Biochemist: The target is a transcriptional regulator DauR-like HTH domain-containing protein: MTAPADHPLVSAVKPLVDAMGAELVGPELAEPDDVVLAWEGEDVIAVRLPQLSDSLDHILAALERRHGMPLAGLDRKAKQSVVRSLEARGAFAVRHGVETVAGALGVSRFTVYNYLNREHAAKGE

The starting nanobody, numbered sequentially like the target, is: QVQLVETGGGLVQPGGSLKLSCAASGSTLRNYLVGWYRQAPGKQRELVATMKLTVSIISEDSVKGRFTISRDNAKNTVYLQMNSLKPEDTAVYYCNAELDEDGNYNYWGQGTQVTVSS

Computed backbone of the complex, before any changes:
């Protein structure tokens, strides 16, 4: 990384980058799909967005840290909220996403579909 | 008790479209988790799309944006609309219906061949 570590822009975006599971890379190392951030006309840093399929386990681990316990131990209402959050992040578009989430929550695939149907009914009305 | 019959397969040129149908008899599919699977020669059967009530999921990245699962409860029929077909879509397509996690109500059709060739 060749960008100054203490640049104000880097400090400002780091909490967001960390929260979304992205990566900061030097602007000279930026690839076409990276988001280059500039300050006063000069490139300062680039943000490399994660591949969703590579990050599902990361997202699940972050949710466990937020709840302070394994997702399988959550009550039903909390599990439904987790499914809502995961759908918003595209977890169910990931190959085997339904099975992976079901395993982490300690529920069947059918329960995950039931939670998703409940969320879709709430949105569509 | 439930019979599933797939129709609509055939030979089609690359870029073409097909609509597969899975007609059920013996019980309504309304509350079933329904899905389409495919198996190409020499490969394992893979999940393509699933649907339960109003939620549908396309499970195979290579078909996203090209395939759509839908259902008509009045006709007790599940559909797979396949657009922009490619040679790699060549496979036998199977319809599946599963009622619950107990496994007592898990039904498969006989399959329908889809061949995408010049």
């Amino acid at each position: 990384m060749t960008a100054p570590a203490d640049h104000p822009l880097v400090s400002a975006v780091k909490p967001l980058v960390d929260a979304m599971g992205a990566e900061l890379v030097g602007p000279e190392l930026a690839e076409p799909d990276d988001v280059v951030l500039a300050w006063e006309g000069e490139d300062v840093i680039a943000v490399r967005l994660p591949q969703l399929s590579d990050s599902l386990d990361h997202i699940l681990a972050a949710l466990e840290r937020r709840h302070g316990m394994p997702l399988a131990g959550l009550d039903r209402k909390a599990k439904q909220s987790v499914v809502r959050s995961l759908e918003a992040r595209g977890a169910f578009a990931v190959r085997h996403g339904v099975e992976t989430v079901a395993g982490a929550l300690g529920v069947s695939r059918f329960t995950v579909y039931n939670y998703l149907n409940r969320e879709h009914a709430a949105k569509g009305e | 008790q439930v019979q599933l019959v797939e129709t609509g397969g055939g030979l089609v040129q690359p870029g073409g479209s097909l609509k597969l149908s899975c007609a059920a008899s013996g019980s309504t599919l309304r509350n079933y988790l329904v899905g389409w699977y495919r198996q190409a020669p020499g490969k394992q059967r893979e999940l393509v799309a699933t649907m339960k009530l109003t939620v549908s999921i396309i499970s195979e990245d290579s078909v996203k944006g090209r395939f759509t699962i839908s259902r008509d409860n009045a006709k007790n029929t599940v559909y797979l609309q396949m657009n922009s077909l490619k040679p790699e879509d060549t496979a036998v397509y199977y319809c599946n219906a599963e009622l619950d996690e107990d496994g007592n109500y898990n039904y498969w059709g006989q399959g329908t061949q889809v061949t995408v060739s010049s």

Structural biologist: All structures and binding effects here are model predictions, so experiments might show something different.

Biochemist: What do the nanobody replacements L33G and K52R do?

Structural biologist: The modelled interface deteriorates. L33 in CDR1 rests against the target's F110 and Y113, while K52 in CDR2 lies on Y113 and hydrogen-bonds to N114 and, through its backbone, N117. The variant has no reliable placement. Glycine removes hydrophobic surface and arginine adds bulk, so either could be responsible.

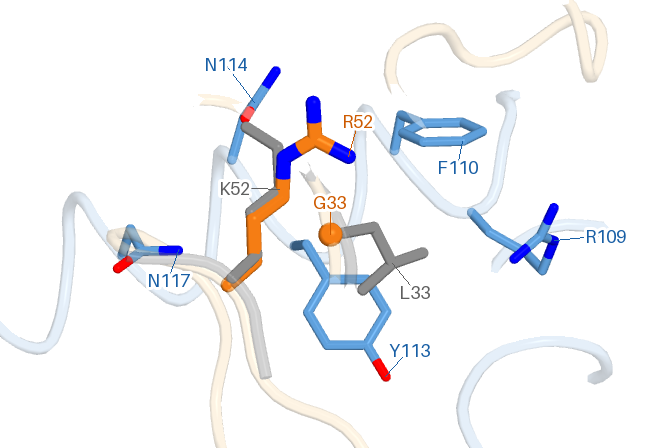
K52R and L33G overlaid on the earlier pose, with old side chains gray, new ones orange, and target F110, Y113, N114 and N117 blue. These views use one predicted model apiece and draw its polar contacts as dashes; the description keeps to bonds found in a majority of the models.

Biochemist: How about I57L with S59H in CDR2?

Structural biologist: This is a better predicted binder and becomes the incumbent. Leucine keeps isoleucine's contacts with the target's F92 and Y113. Serine only grazes target R95, whereas histidine also brushes F92, A93, V94, V98 and Y113. The nanobody's T50 settles against Y113, and its V55 loses that contact.

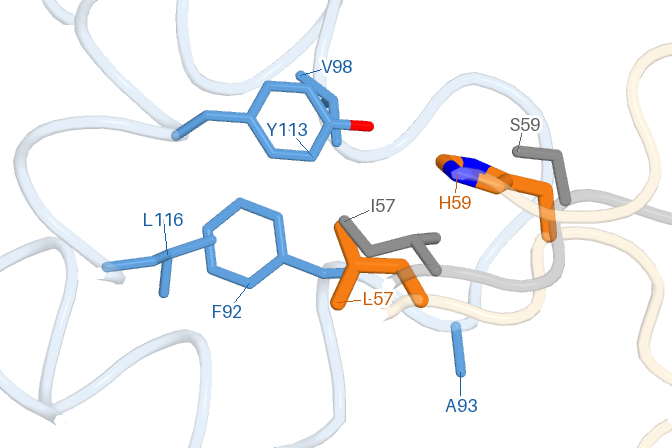
I57L and S59H near target F92, A93, V98 and Y113.

Biochemist: And H59S on that incumbent?

Structural biologist: The calculation strongly disfavors it. Without histidine's light contacts, no dependable pose emerges. With leucine at 57, then, histidine matters, perhaps because its ring covers a largely hydrophobic patch that serine cannot span.

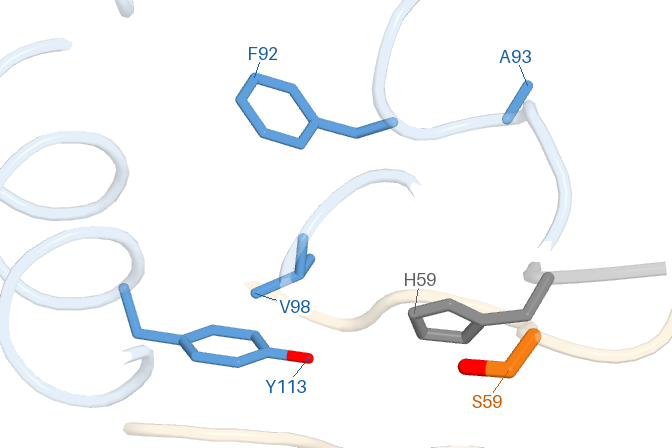
H59S beside target F92, A93, V98 and Y113.

Biochemist: What happens with T54I, also in CDR2?

Structural biologist: It is predicted to be helpful and is carried forward. Isoleucine gives up threonine's side-chain hydrogen bond to the target's N117, keeps the backbone one, and reaches H120 and A121 on that helix. The nanobody's H59 also gains a backbone hydrogen bond with target R95. The added nonpolar contact plausibly outweighs the lost bond.

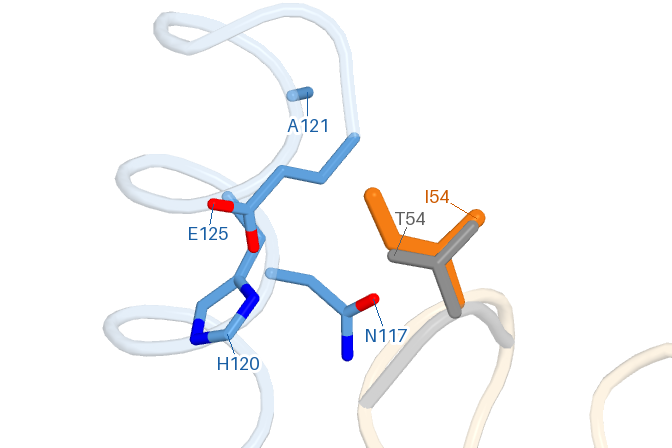
T54I with target N117, H120 and A121.

Biochemist: Next, K52G with L57I?

Structural biologist: The modelled interface deteriorates sharply, leaving no trustworthy pose. Isoleucine already fits at 57 in the starting design, so I suspect glycine, which removes lysine's contacts with target Y113 and N114 and may loosen the loop.

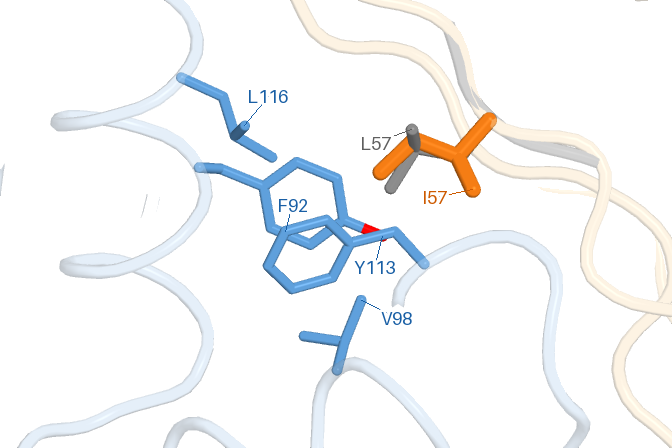
L57I overlaid on the earlier pose, near target F92, V98, Y113 and L116.

Biochemist: What about L57S alone?

Structural biologist: It gives a much poorer predicted binder, with no settled placement. Leucine lies against the target's F92 and Y113, and a small, polar serine probably cannot cover those aromatic rings.

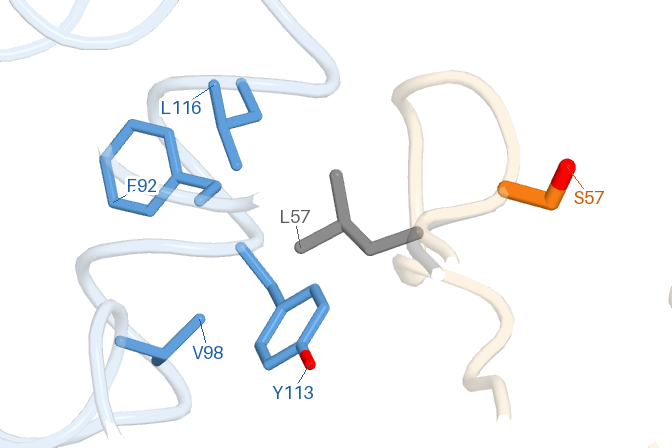
L57S overlaid on the earlier pose, facing target F92 and Y113.

Biochemist: How does L53K with N104P fare?

Structural biologist: The pair is predicted to be harmless but no gain, so the incumbent stays. Lysine only skims target N117, where leucine sits firmly, and H59 loses its backbone bond to target R95. Position 104 in CDR3 makes no lasting contact as either residue. Leucine at 53 seems dispensable.

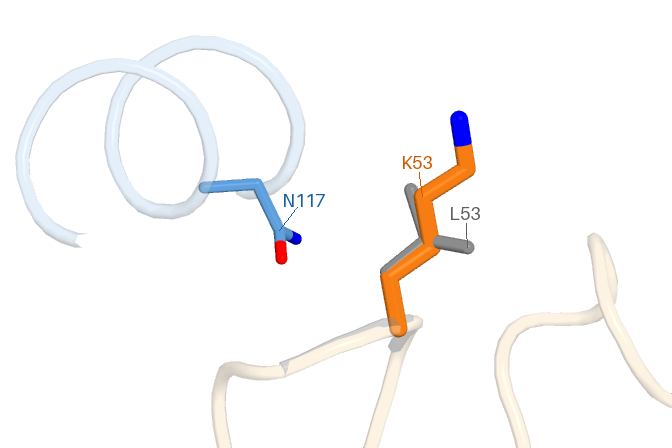
L53K beside target N117.

Biochemist: And I54F with L57Y?

Structural biologist: These are strongly disfavored by the calculation, and the pose becomes uncertain. The nanobody's I54 meets target H120 and A121, and its L57 meets F92 and Y113. Rigid rings may fit poorly where branched chains do, though either replacement could be the cause.

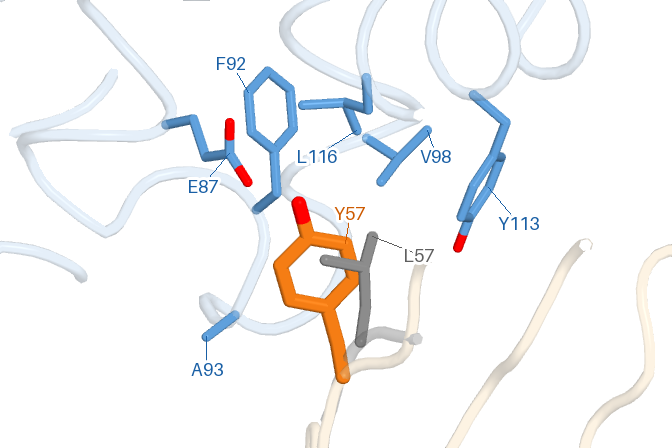
L57Y among target F92, A93, V98, Y113 and L116.

Biochemist: What comes of L53A with H59W?

Structural biologist: A far poorer predicted binder, without a reliable pose. Alanine shortens the side chain touching target N117, while tryptophan enlarges the residue whose backbone bonds to R95. Crowding at 59 is plausible, but this round doesn't separate the two.

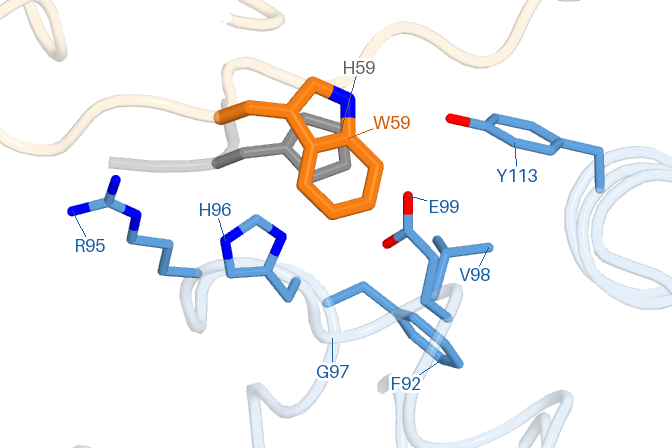
H59W near target F92, R95, V98 and Y113.

Biochemist: What about I58Y in CDR2 with E98W in CDR3?

Structural biologist: The combination is predicted to be very harmful, and no clear pose results. I58 only brushes the target's F92 and A93, but E98 forms a salt bridge with R109 and leans on F110. Tryptophan cannot supply that negative charge, which may explain part of the decline.

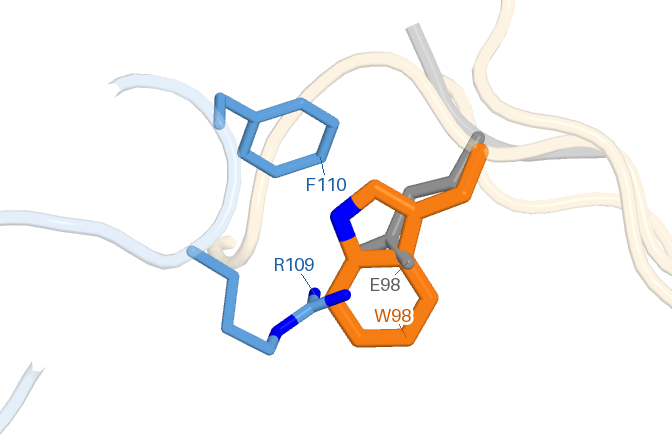
E98W overlaid on the earlier pose, beside target R109 and F110.

Biochemist: And L53I with I58L?

Structural biologist: The modelled interface deteriorates greatly, with no dependable placement. Both replacements preserve size and hydrophobicity, so the old contacts, 53 with target N117 and 58 faintly with F92 and A93, don't explain it.

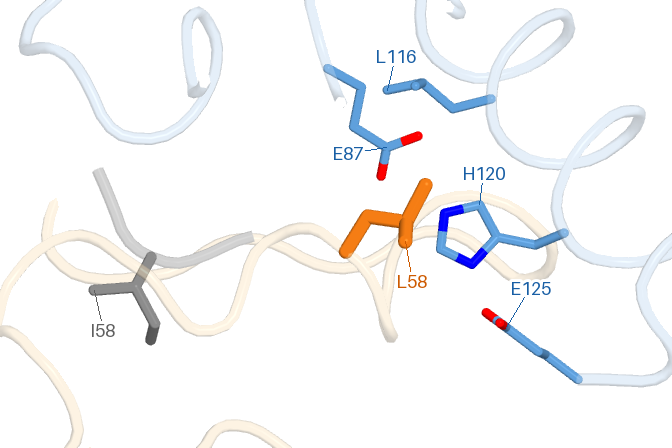
I58L overlaid on the earlier pose, with target E87, L116, H120 and E125.

Biochemist: How about I58V with L99V?

Structural biologist: The calculation disfavors them. Position 58 still grazes the target's F92 and A93, and 99 in CDR3 still grazes F110. Each side chain is a carbon smaller, but the contacts reveal no cause.

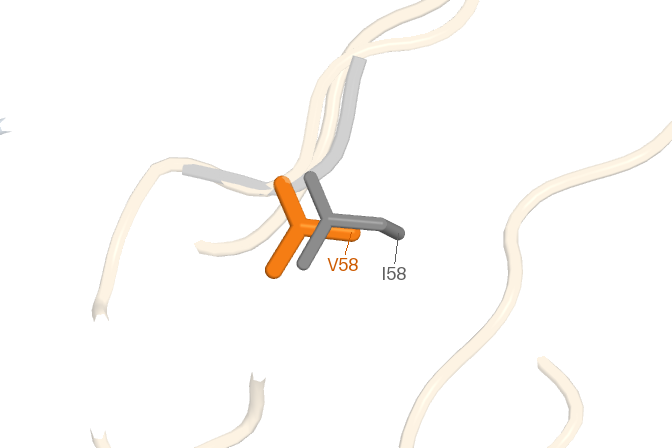
I58V, with no target residue near enough to draw.

Biochemist: And I58V paired with V55I?

Structural biologist: That is a much poorer predicted binder. Isoleucine keeps valine's contacts with target L116, N117 and H120, including the backbone bond to N117, and adds Y113. Position 58 remains peripheral. However, T50 loses its packing against Y113, I54 leaves A121, and H59 loses its bond to R95. The extra bulk at 55 may displace its neighbors, though I58V could contribute.

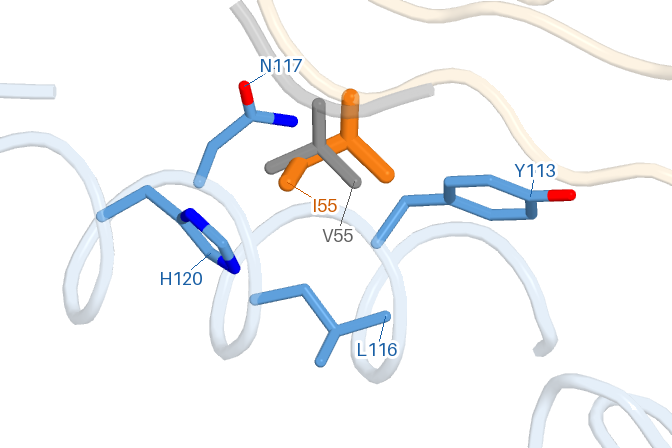
V55I against target Y113, L116, N117 and H120.

Biochemist: What do I58R and L99K do?

Structural biologist: They are predicted to be severely harmful, leaving the placement unresolved. Both original residues touch the target only lightly, 58 at F92 and A93, 99 at F110. Positive charges may suit those nonpolar surroundings poorly, or disturb the nanobody's own loops.

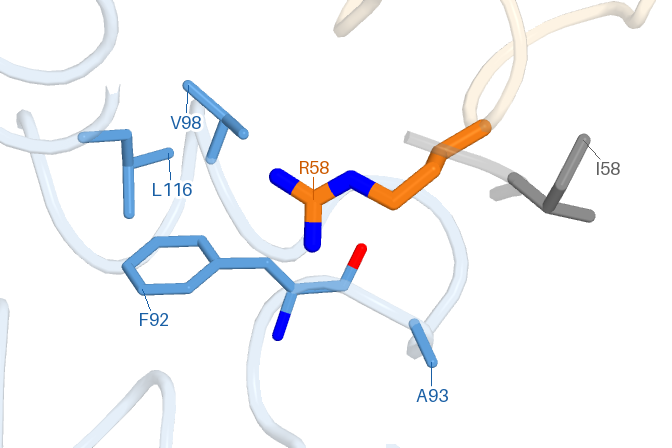
I58R near target F92, A93, V98 and L116.

Biochemist: Then L33F with I58V?

Structural biologist: The modelled interface deteriorates markedly, and no reliable pose is found. The earlier I58V variants retain a pose, which casts suspicion on phenylalanine. It may not fit against target F110 and Y113 as leucine does.

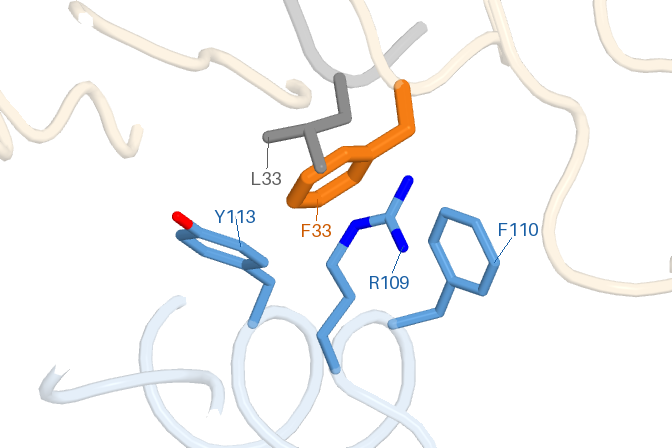
L33F beside target R109, F110 and Y113.

Biochemist: What about T50Y with V55I?

Structural biologist: The calculation heavily disfavors this pair, giving no convincing placement. T50 in CDR2 both touches and hydrogen-bonds to target Y113, and V55 nestles against L116, N117 and H120. Enlarging both could crowd that helix.

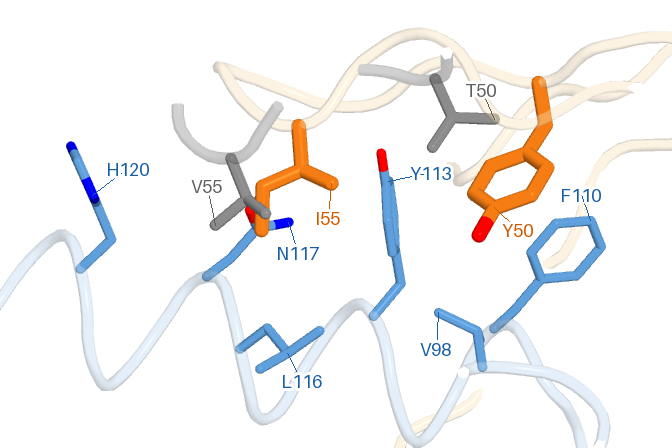
V55I and T50Y with target Y113, L116, N117 and H120.

Biochemist: And H59Y with E98F?

Structural biologist: The result is a far poorer predicted binder with an uncertain pose. Phenylalanine cannot make glutamate's salt bridge to target R109, and tyrosine may shift the backbone that bonds to R95. Their shares cannot be separated.

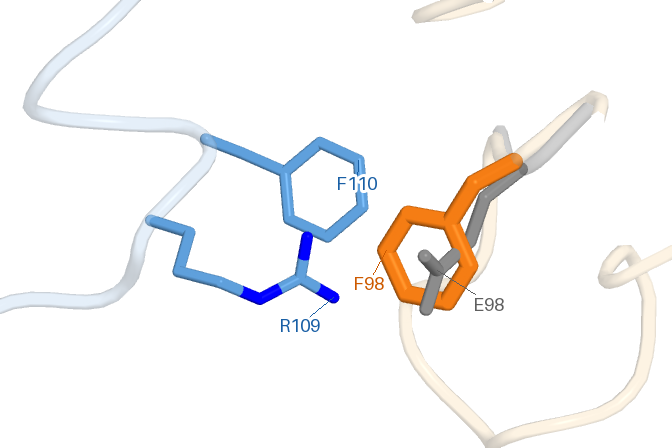
E98F overlaid on the earlier pose, near target R109 and F110.

Biochemist: How does K52F with L57I fare?

Structural biologist: The modelled interface improves, making this the incumbent. Phenylalanine gives up lysine's hydrogen bond to target N114, keeps the Y113 contact and the backbone bond to N117, and adds F110. Isoleucine meets F92 and Y113 as leucine does. T50 loses its packing against Y113, and H59 its bond to R95. Given the same L57I, phenylalanine fares far better than glycine at 52, plausibly by filling space against the target's rings. Its advantage over lysine isn't isolated.

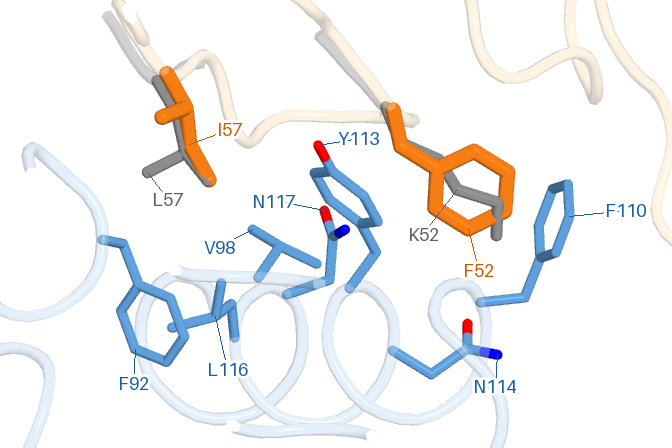
K52F and L57I with target F92, F110, Y113, N114 and N117.

Biochemist: Which design comes out best overall?

Structural biologist: That one, carrying K52F, T54I and S59H, with 57 back to isoleucine. It is a far better predicted binder than the start, with moderate confidence in its interface. Its sequence is: QVQLVETGGGLVQPGGSLKLSCAASGSTLRNYLVGWYRQAPGKQRELVATMFLIVSIIHEDSVKGRFTISRDNAKNTVYLQMNSLKPEDTAVYYCNAELDEDGNYNYWGQGTQVTVSS

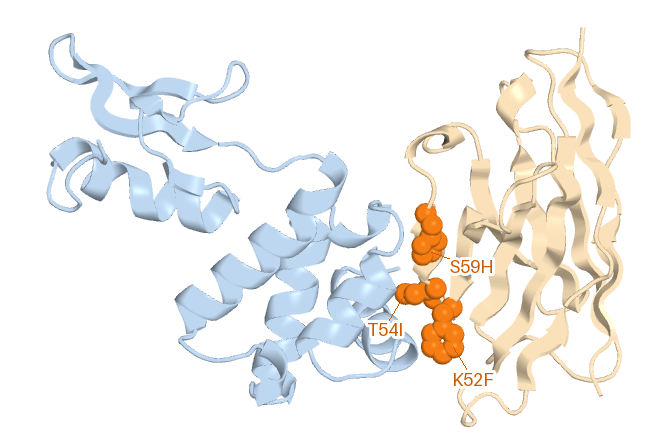
The final complex, target pale blue and nanobody pale orange, with side chains that differ from the start as orange spheres.

Biochemist: So what does this target want from a binder?

Structural biologist: The predictions favor hydrophobic cover for its F92, F110 and Y113, supplied by the nanobody's L33, F52 and isoleucine or leucine at 57. They favor I54 and a compact V55 farther along the Y113 helix, with the backbones of 52, 54 and 55 hydrogen-bonding to target N117. Histidine is preferred to serine at 59, despite its light contacts.

Polar partners complete the modelled interface: the nanobody's T50 hydrogen-bonds to Y113, and its E98 and framework E46 form salt bridges with R109 and R95.

The calculation argues against serine at 57 or 59 and glycine at 52. Less certainly, because the replacements come in pairs, it discourages glycine at 33, aromatics at 33, 50, 54, 57 or 98, larger residues at 55 or 59, and changing I58.